An aspartate sitting on a loop just ahead of a short strand is the landmark of this site, with acidic helix residues to one side and a hydrophobic patch and an arginine to the other. The target is a response regulator receiver domain-containing protein from Pelagibacterium luteolum, and the binder was a 123-residue nanobody. Every structure and outcome here came from computational prediction, and none was measured at the bench.

Target sequence: MIRVLYVEDESLLAISVEEVMESEGYRVQLAHDGDEGLELASSFNPQIIVTDYMMPRLDGLSMVRKLREAGVTVPVIVTTAVPEESLSPELQEQYDIYLGKPFTDAEIIDALRRFNVTV

Starting nanobody: QVQLQESGGGLVQAGGSLRLSCTASGRTLSRYVVGWFRQAPGKEREFVATVNHRGVVTDYADSVKGRFTISRDNAKNTVYLQMNSLKPEDTAVYYCAATKSRSLLTRDKYDYWGQGTQVTVSS

Co-folded model of the target and the binder:
């Protein structure tokens, strides 16, 4: 199973999207903020990270920057209602796929399938 | 701002191979998603392949899957399209295109386009 770390502070959304990804054969670990995401990236060893941007304390793209600085190269999907064009170039360097909120079940699954990850 | 130039087109027999290159001047491609598109005479321009800025996300049109490979070398500021097992229906003008957008919701949101290179596959 492909391991996905899903970082999302909105509990109902997080559980709903986790269920969709698991139903499509992904192994999902939830994190509720960027600090938990940093910790779980090490212990869960994800193959894909899906993260919200705007989260309290450590936002999702700052979390990814810290992971990149630690040598982590895992593919990243950012999910956010913030328009992509309003993100700075430095923030845009942190993710591989932008997925605008709101998104459908099909859209998140399509985004995950775009990565050429081998089990 | 970004000026794209395709190269590597030409005439080839069916079953043959070509490698197209897309280079940029003025600015680097390292922050851009790059795609290849093609347009045959009398047809709409169609998507062929795309690669994200890090080279870890790729996508292909069904008609070219398994035959074409997109890749990039950011150190050389170049994106490649390796075209194998070419068929006469692959005959078209091939365009490279670039965008900063990393959304996968549309394949038609590209900001910069090259002038195109002709690929002709004879039977």
């Amino acid at each position: 199973m492909i391991r996905v770390l899903y970082v999302e502070d909105e509990s109902l959304l997080a559980i709903s999207v986790e269920e969709v990804m698991e139903s499509e054969g992904y192994r999902v670990q939830l994190a509720h903020d960027g600090d938990e995401g940093l910790e779980l990236a090490s212990s869960f060893n994800p193959q894909i990270i899906v993260t919200d941007y705007m989260m309290p304390r450590l936002d999702g793209l700052s979390m990814v920057r810290k992971l990149r600085e630690a040598g982590v190269t895992v593919p990243v999907i950012v999910t956010t209602a913030v328009p992509e064009e309003s993100l700075s170039p430095e923030l845009q360097e942190q993710y591989d796929i932008y997925l605008g909120k709101p998104f459908t079940d099909a859209e998140i699954i399509d985004a995950l399938r775009r990565f050429n990850v081998t089990v | 701002q970004v000026q794209l130039q395709e190269s590597g087109g030409g005439l080839v027999q069916a079953g043959g191979s070509l490698r197209l290159s897309c280079t940029a001047s003025g600015r680097t491609l390292s922050r851009y998603v790059v795609g290849w598109f093609r347009q045959a005479p009398g047809k709409e321009r169609e998507f062929v392949a795309t690669v994200n800025h890090r080279g870890v996300v790729t996508d292909y049109a069904d008609s070219v899957k398994g035959r074409f490979t997109i890749s990039r070398d950011n150190a050389k500021n170049t994106v490649y399209l390796q075209m194998n097992s070419l068929k006469p229906e692959d005959t078209a003008v091939y365009y490279c295109a670039a965008t900063k957008s990393r959304s996968l919701l549309t394949r038609d949101k590209y900001d910069y386009w090259g002038q195109g290179t002709q690929v002709t596959v004879s039977s």

Numbering runs sequentially along each chain, with no antibody scheme. In the starting model, the landmark Asp96 was met by Asn52, Arg54 and Val56 from the binder's CDR2, while the binder's Asp59 formed a salt bridge with the target's Arg114. From CDR3, Arg102 made a backbone pairing with the target's Tyr98, and Leu104 lay against its Ile97, Ala111 and Arg114. Every substitution below was made in the nanobody.

Against the starting design, the K100T variant won on predicted affinity. Lys100 in CDR3 had only grazed the target's Glu84 and Gln92, and the threonine did the same, so the contacts did not explain the gain. A β-branched residue may have steadied the loop, but that is a guess. K100T was carried forward as the current lead.

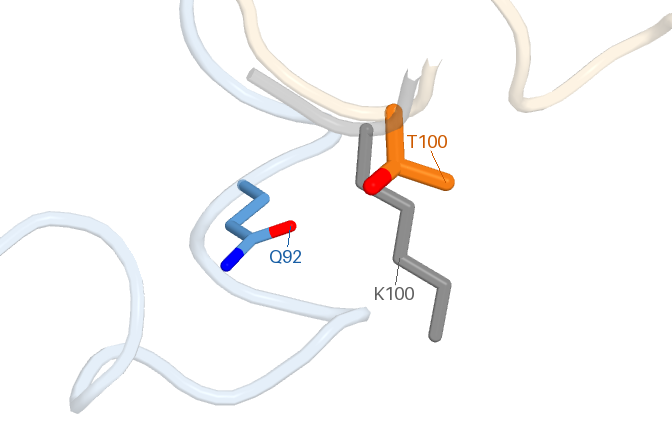
K100T near the target's Gln92, with the old side chain in gray, the new one in orange and target residues in blue. Each close-up shows one of several predicted models, with close polar atoms joined by dashes; the description keeps to bonds found in a majority of the models.

R102S yielded a binder expected to grip the target far less firmly than the current lead. Arg102 in CDR3 had rested against the target's Gln92, Tyr95 and Asp96, while its backbone hydrogen-bonded to Glu84 and Tyr98. With serine, the nanobody could not be placed reliably. Serine can make the same backbone bonds in principle, which suggested that the long, positive side chain was needed on this acidic surface.

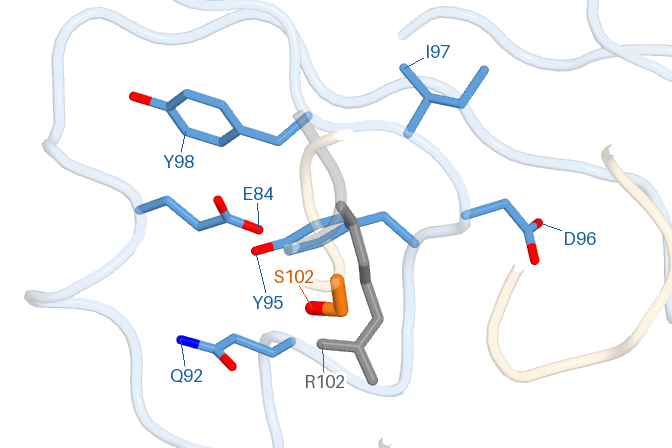
R102S laid onto the earlier design's pose, with the target's Glu84, Gln92, Tyr95, Asp96, Ile97 and Tyr98.

Benchmarked against the current lead, the L104I variant ranked about equally for predicted binding. Leu104 in CDR3 had sat on the target's Ile97 and Ala111. Isoleucine kept those contacts, touched Asp110 and Arg114 as well, and made a backbone hydrogen bond to Arg114. The longer contact list brought no clear benefit, and this patch between strand and helix seemed content with either aliphatic shape. Leucine stayed.

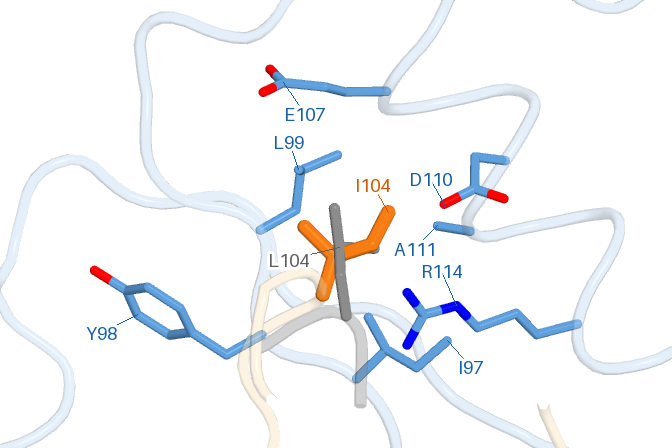
L104I among the target's Ile97, Tyr98, Leu99, Glu107, Asp110, Ala111 and Arg114.

The R102W variant lost heavily to the current lead on predicted affinity. Where arginine had fitted along the target's Gln92, Tyr95 and Asp96, tryptophan left no trustworthy binding arrangement. Bulk alone therefore did not stand in for arginine, perhaps because a rigid, neutral ring offers neither its flexible reach nor its charge.

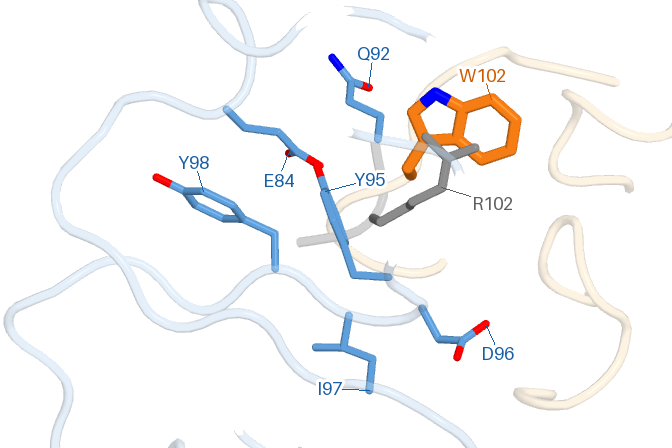
R102W with the target's Glu84, Gln92, Tyr95, Asp96, Ile97 and Tyr98.

V57A gave a binder predicted to hold the target far more firmly than the current lead did. Val57 in CDR2 had pressed against the target's Ile97, Arg114 and Phe115. Alanine kept Arg114 and Phe115 but dropped Ile97 in this model, and the binder's Arg54 lost its close packing with Asp96. Lost contacts hardly account for a large gain. One possibility is that valine was too big for the spot, and a lone methyl group let CDR2 settle with less strain. The current lead became K100T+V57A.

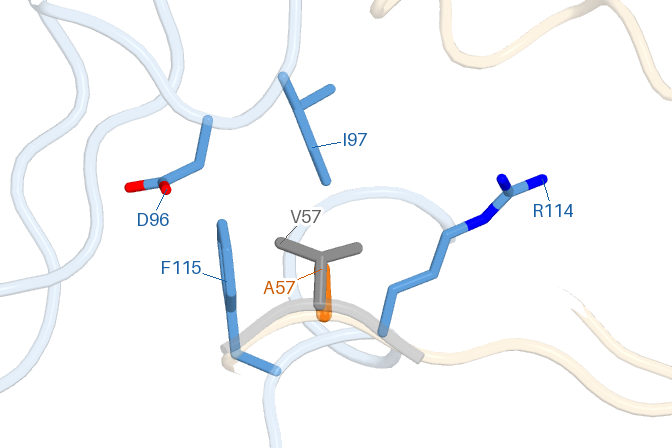
V57A beside the target's Asp96, Ile97, Arg114 and Phe115.

Set beside the current lead, the S101E variant ranked far lower for predicted binding. Ser101 in CDR3 had hydrogen-bonded to the target's Glu84. Glutamate gave up that bond and put a negative charge close to another negative charge. Trading a hydroxyl donor for repulsion was the likely cause, and the serine was kept.

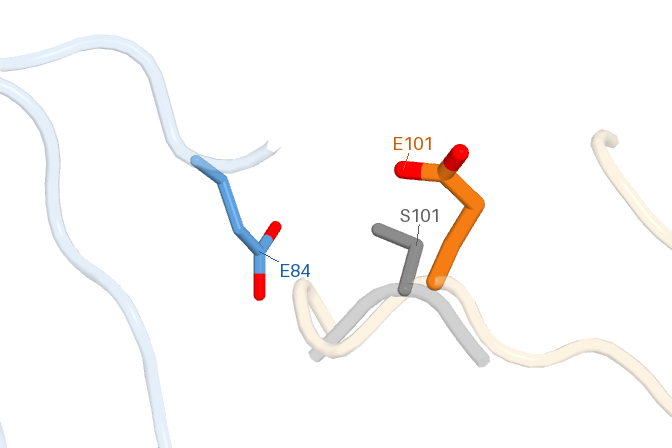
S101E next to the target's Glu84.

Against the current lead, the V56S variant lost on computed affinity by a wide margin. Val56 in CDR2 had nestled against the target's Pro75, Asp96 and Phe115. Serine kept the backbone pairing with Asn116 and added a hydrogen bond to Asp96, and the binder's His53 also came into contact with Asp96, but the packing at position 56 was gone. The new bond apparently could not pay for uncovering a proline and a phenylalanine. Valine stayed, even though its neighbor at 57 had benefited from shrinking.

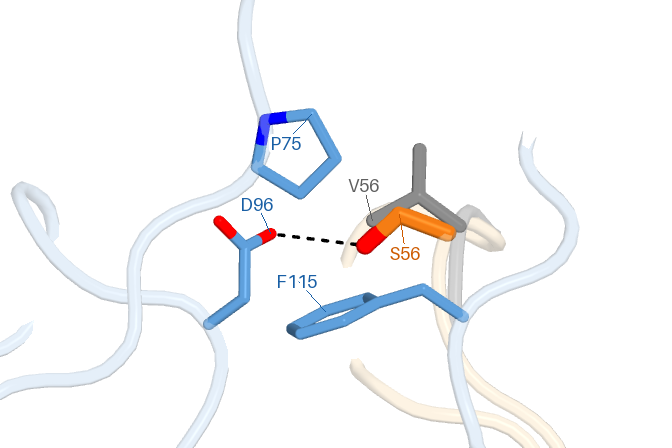
V56S with the target's Pro75, Asp96 and Phe115.

T106S produced a binder modelled to grip about as firmly as the current lead. Neither threonine nor serine at this CDR3 position made lasting contact with the target. Removing a methyl group outside the interface would be expected to matter little, and the substitution was not adopted.

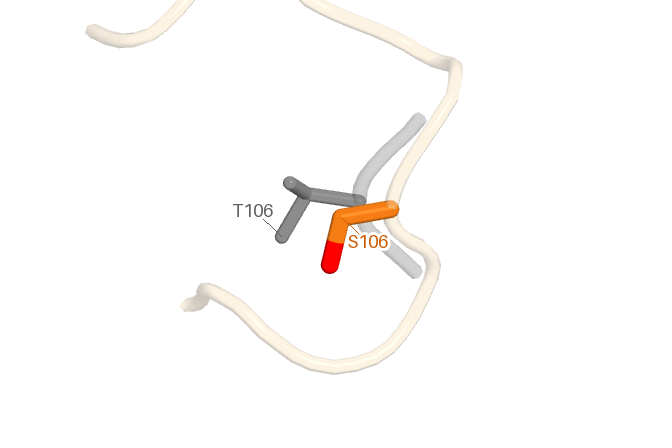
T106S, with no target residue close enough to be drawn.

Benchmarked against the current lead, the T100R variant came out roughly level for predicted binding. Thr100 had brushed the target's Glu84 and Gln92, whereas arginine found no consistent partner. This also put the K100T result in perspective. Arginine is long and positive like lysine, yet it matched threonine, so the earlier gain could not simply be credited to removing charge, shortening the side chain or adding a β-branch. Threonine remained.

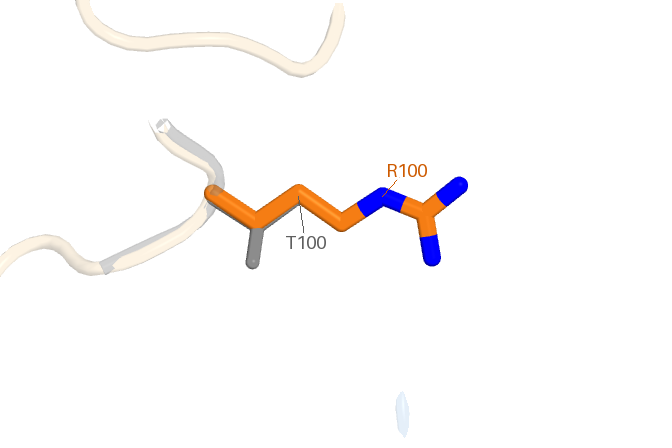
T100R, with no target residue within drawing range.

The R54D variant fell far behind the current lead on predicted affinity. Arg54 in CDR2 had formed a salt bridge with the target's Asp96 and a hydrogen bond to the backbone of Thr73, despite lying near the like-charged Arg68. With aspartate, the prediction no longer settled on a dependable complex. An acid might have looked attractive beside Arg68, but it cannot donate to a backbone carbonyl and would repel Asp96. Those partners seemed to matter more, so arginine was retained.

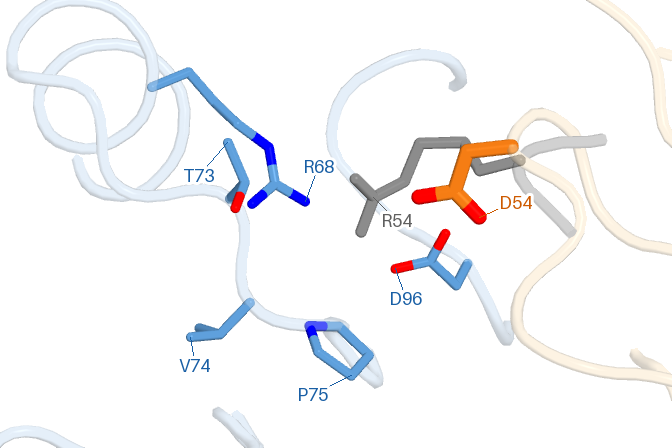
R54D with the target's Arg68, Thr73, Val74, Pro75 and Asp96.

K109E yielded a binder expected to hold on about as well as the current lead. This CDR3 position did not engage the target consistently as either lysine or glutamate. The same kind of charge reversal that was so costly at position 54 passed almost unnoticed here, presumably because no target charge was close by. The lead kept its lysine.

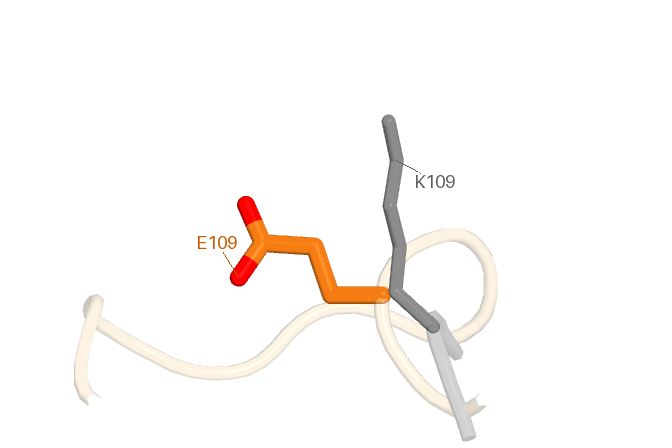
K109E, with no target residue near enough to appear.

Compared with the current lead, the R102V variant ranked far lower for computed binding. In this lead, Arg102 had a salt bridge with the target's Glu93 and a hydrogen bond to the backbone of Gln92, on top of its packing against Tyr95 and Asp96 and its backbone bonds to Glu84 and Tyr98. Valine held on to none of them.

The disturbance also spread. The binder's Ser101 lost its bond to Glu84, Leu104 left Ala111 and Ala57 left Arg114, while Ala57 picked up Ile97 and Arg54 packed against Asp96 again. Small polar, large aromatic and small hydrophobic replacements had all fared badly, which suggested that Arg102 helped hold the whole binding arrangement in place.

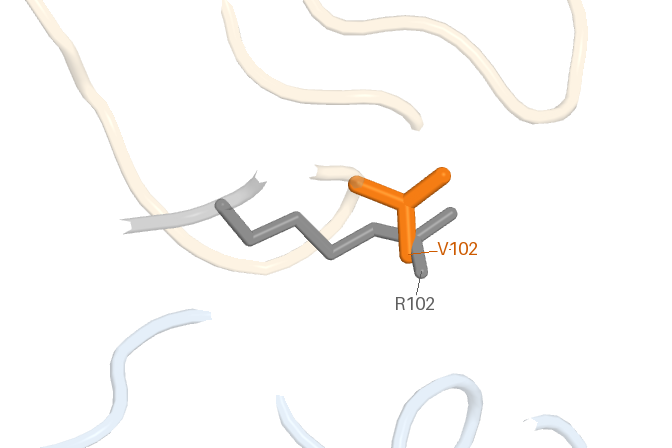
R102V with the old binder laid onto the new pose, and no target residue close enough to be drawn.

Against the current lead, the L105H variant won on predicted affinity. Leu105 in CDR3 had made only glancing contact with the target's Glu107. Histidine both lay against that helix residue and hydrogen-bonded to it. An imidazole can donate to a carboxylate where a leucine side chain cannot, which plausibly explained the gain. The current lead became K100T+V57A+L105H.

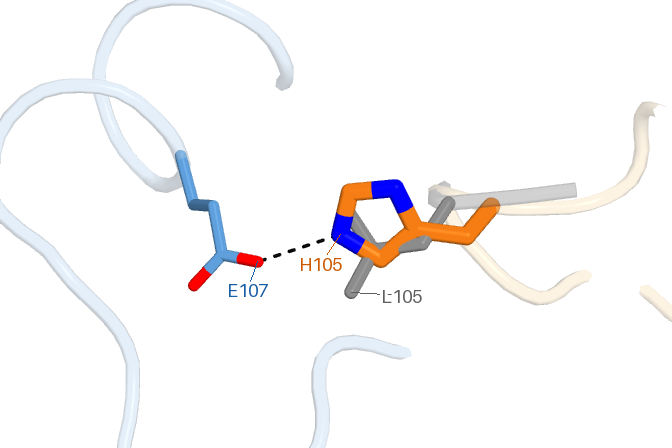
L105H beside the target's Glu107.

H53F gave a binder predicted to grip less firmly than the current lead. His53 in CDR2 had lightly touched the target's Tyr95 and Asp96. Phenylalanine skimmed the same residues and also Glu93, and the salt bridge between the binder's Arg102 and Glu93 disappeared. A nonpolar ring at this acidic edge may have interfered with that pairing while adding little packing of its own. Histidine stayed.

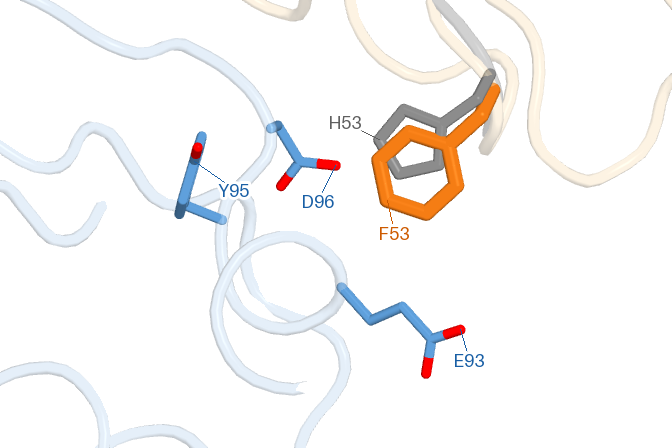
H53F near the target's Glu93, Tyr95 and Asp96.

Benchmarked against the current lead, the T58S variant ranked about the same for predicted binding. Thr58 in CDR2 had made a backbone pairing with the target's Arg114 and a hydrogen bond to Asn116. Serine preserved both, although the binder's Val56 slipped off Asp96. The threonine methyl group appeared dispensable, but removing it offered no clear advantage, so the lead was unchanged.

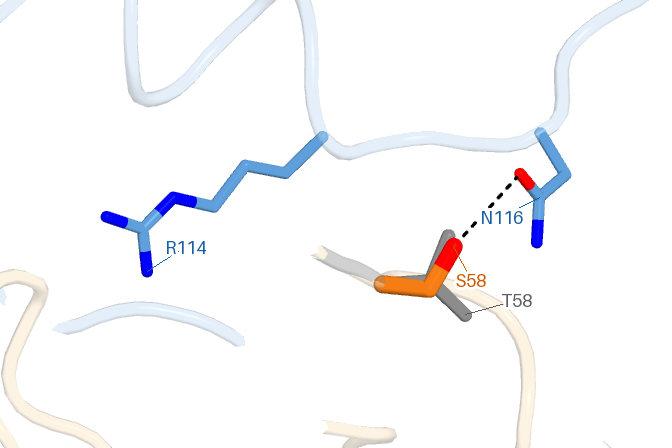
T58S with the target's Arg114 and Asn116.

The best design overall was K100T+V57A+L105H. It was predicted to bind far better than the starting nanobody, and its interface was modelled with confidence.

Final nanobody: QVQLQESGGGLVQAGGSLRLSCTASGRTLSRYVVGWFRQAPGKEREFVATVNHRGVATDYADSVKGRFTISRDNAKNTVYLQMNSLKPEDTAVYYCAATTSRSLHTRDKYDYWGQGTQVTVSS

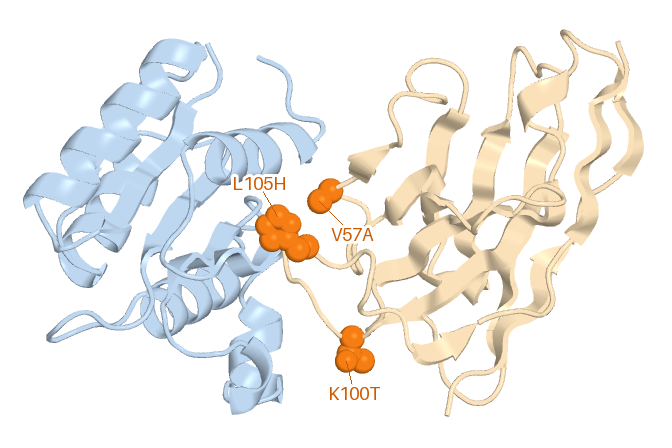
The whole final complex, with the target in pale blue, the binder in pale orange and the side chains that differ from the start as orange spheres.

For this target, the predictions favored a binder that meets the acidic residues with positive charges and hydrogen-bond donors. That meant Arg102 reaching the target's Glu93 and pairing through its backbone with Tyr98, Arg54 bridging Asp96 and the Thr73 backbone, Ser101 facing Glu84, and His105 facing Glu107. The binder's Asn52 on Asp96 and Asp59 on Arg114 were also part of the final interface, though neither was varied.

On the nonpolar patch, the predictions favored a matched size: valine at binder position 56 against Pro75 and Phe115, the smaller alanine at 57, and leucine or isoleucine at 104 over Ile97 and Ala111. Threonine or serine served at 58, threonine or arginine served at 100, and positions 106 and 109 tolerated the substitutions tried. The things to avoid, as modelled, were replacing Arg102, putting an acid at 54 or 101, trading the packing at 56 for a small polar side chain, and placing phenylalanine at 53.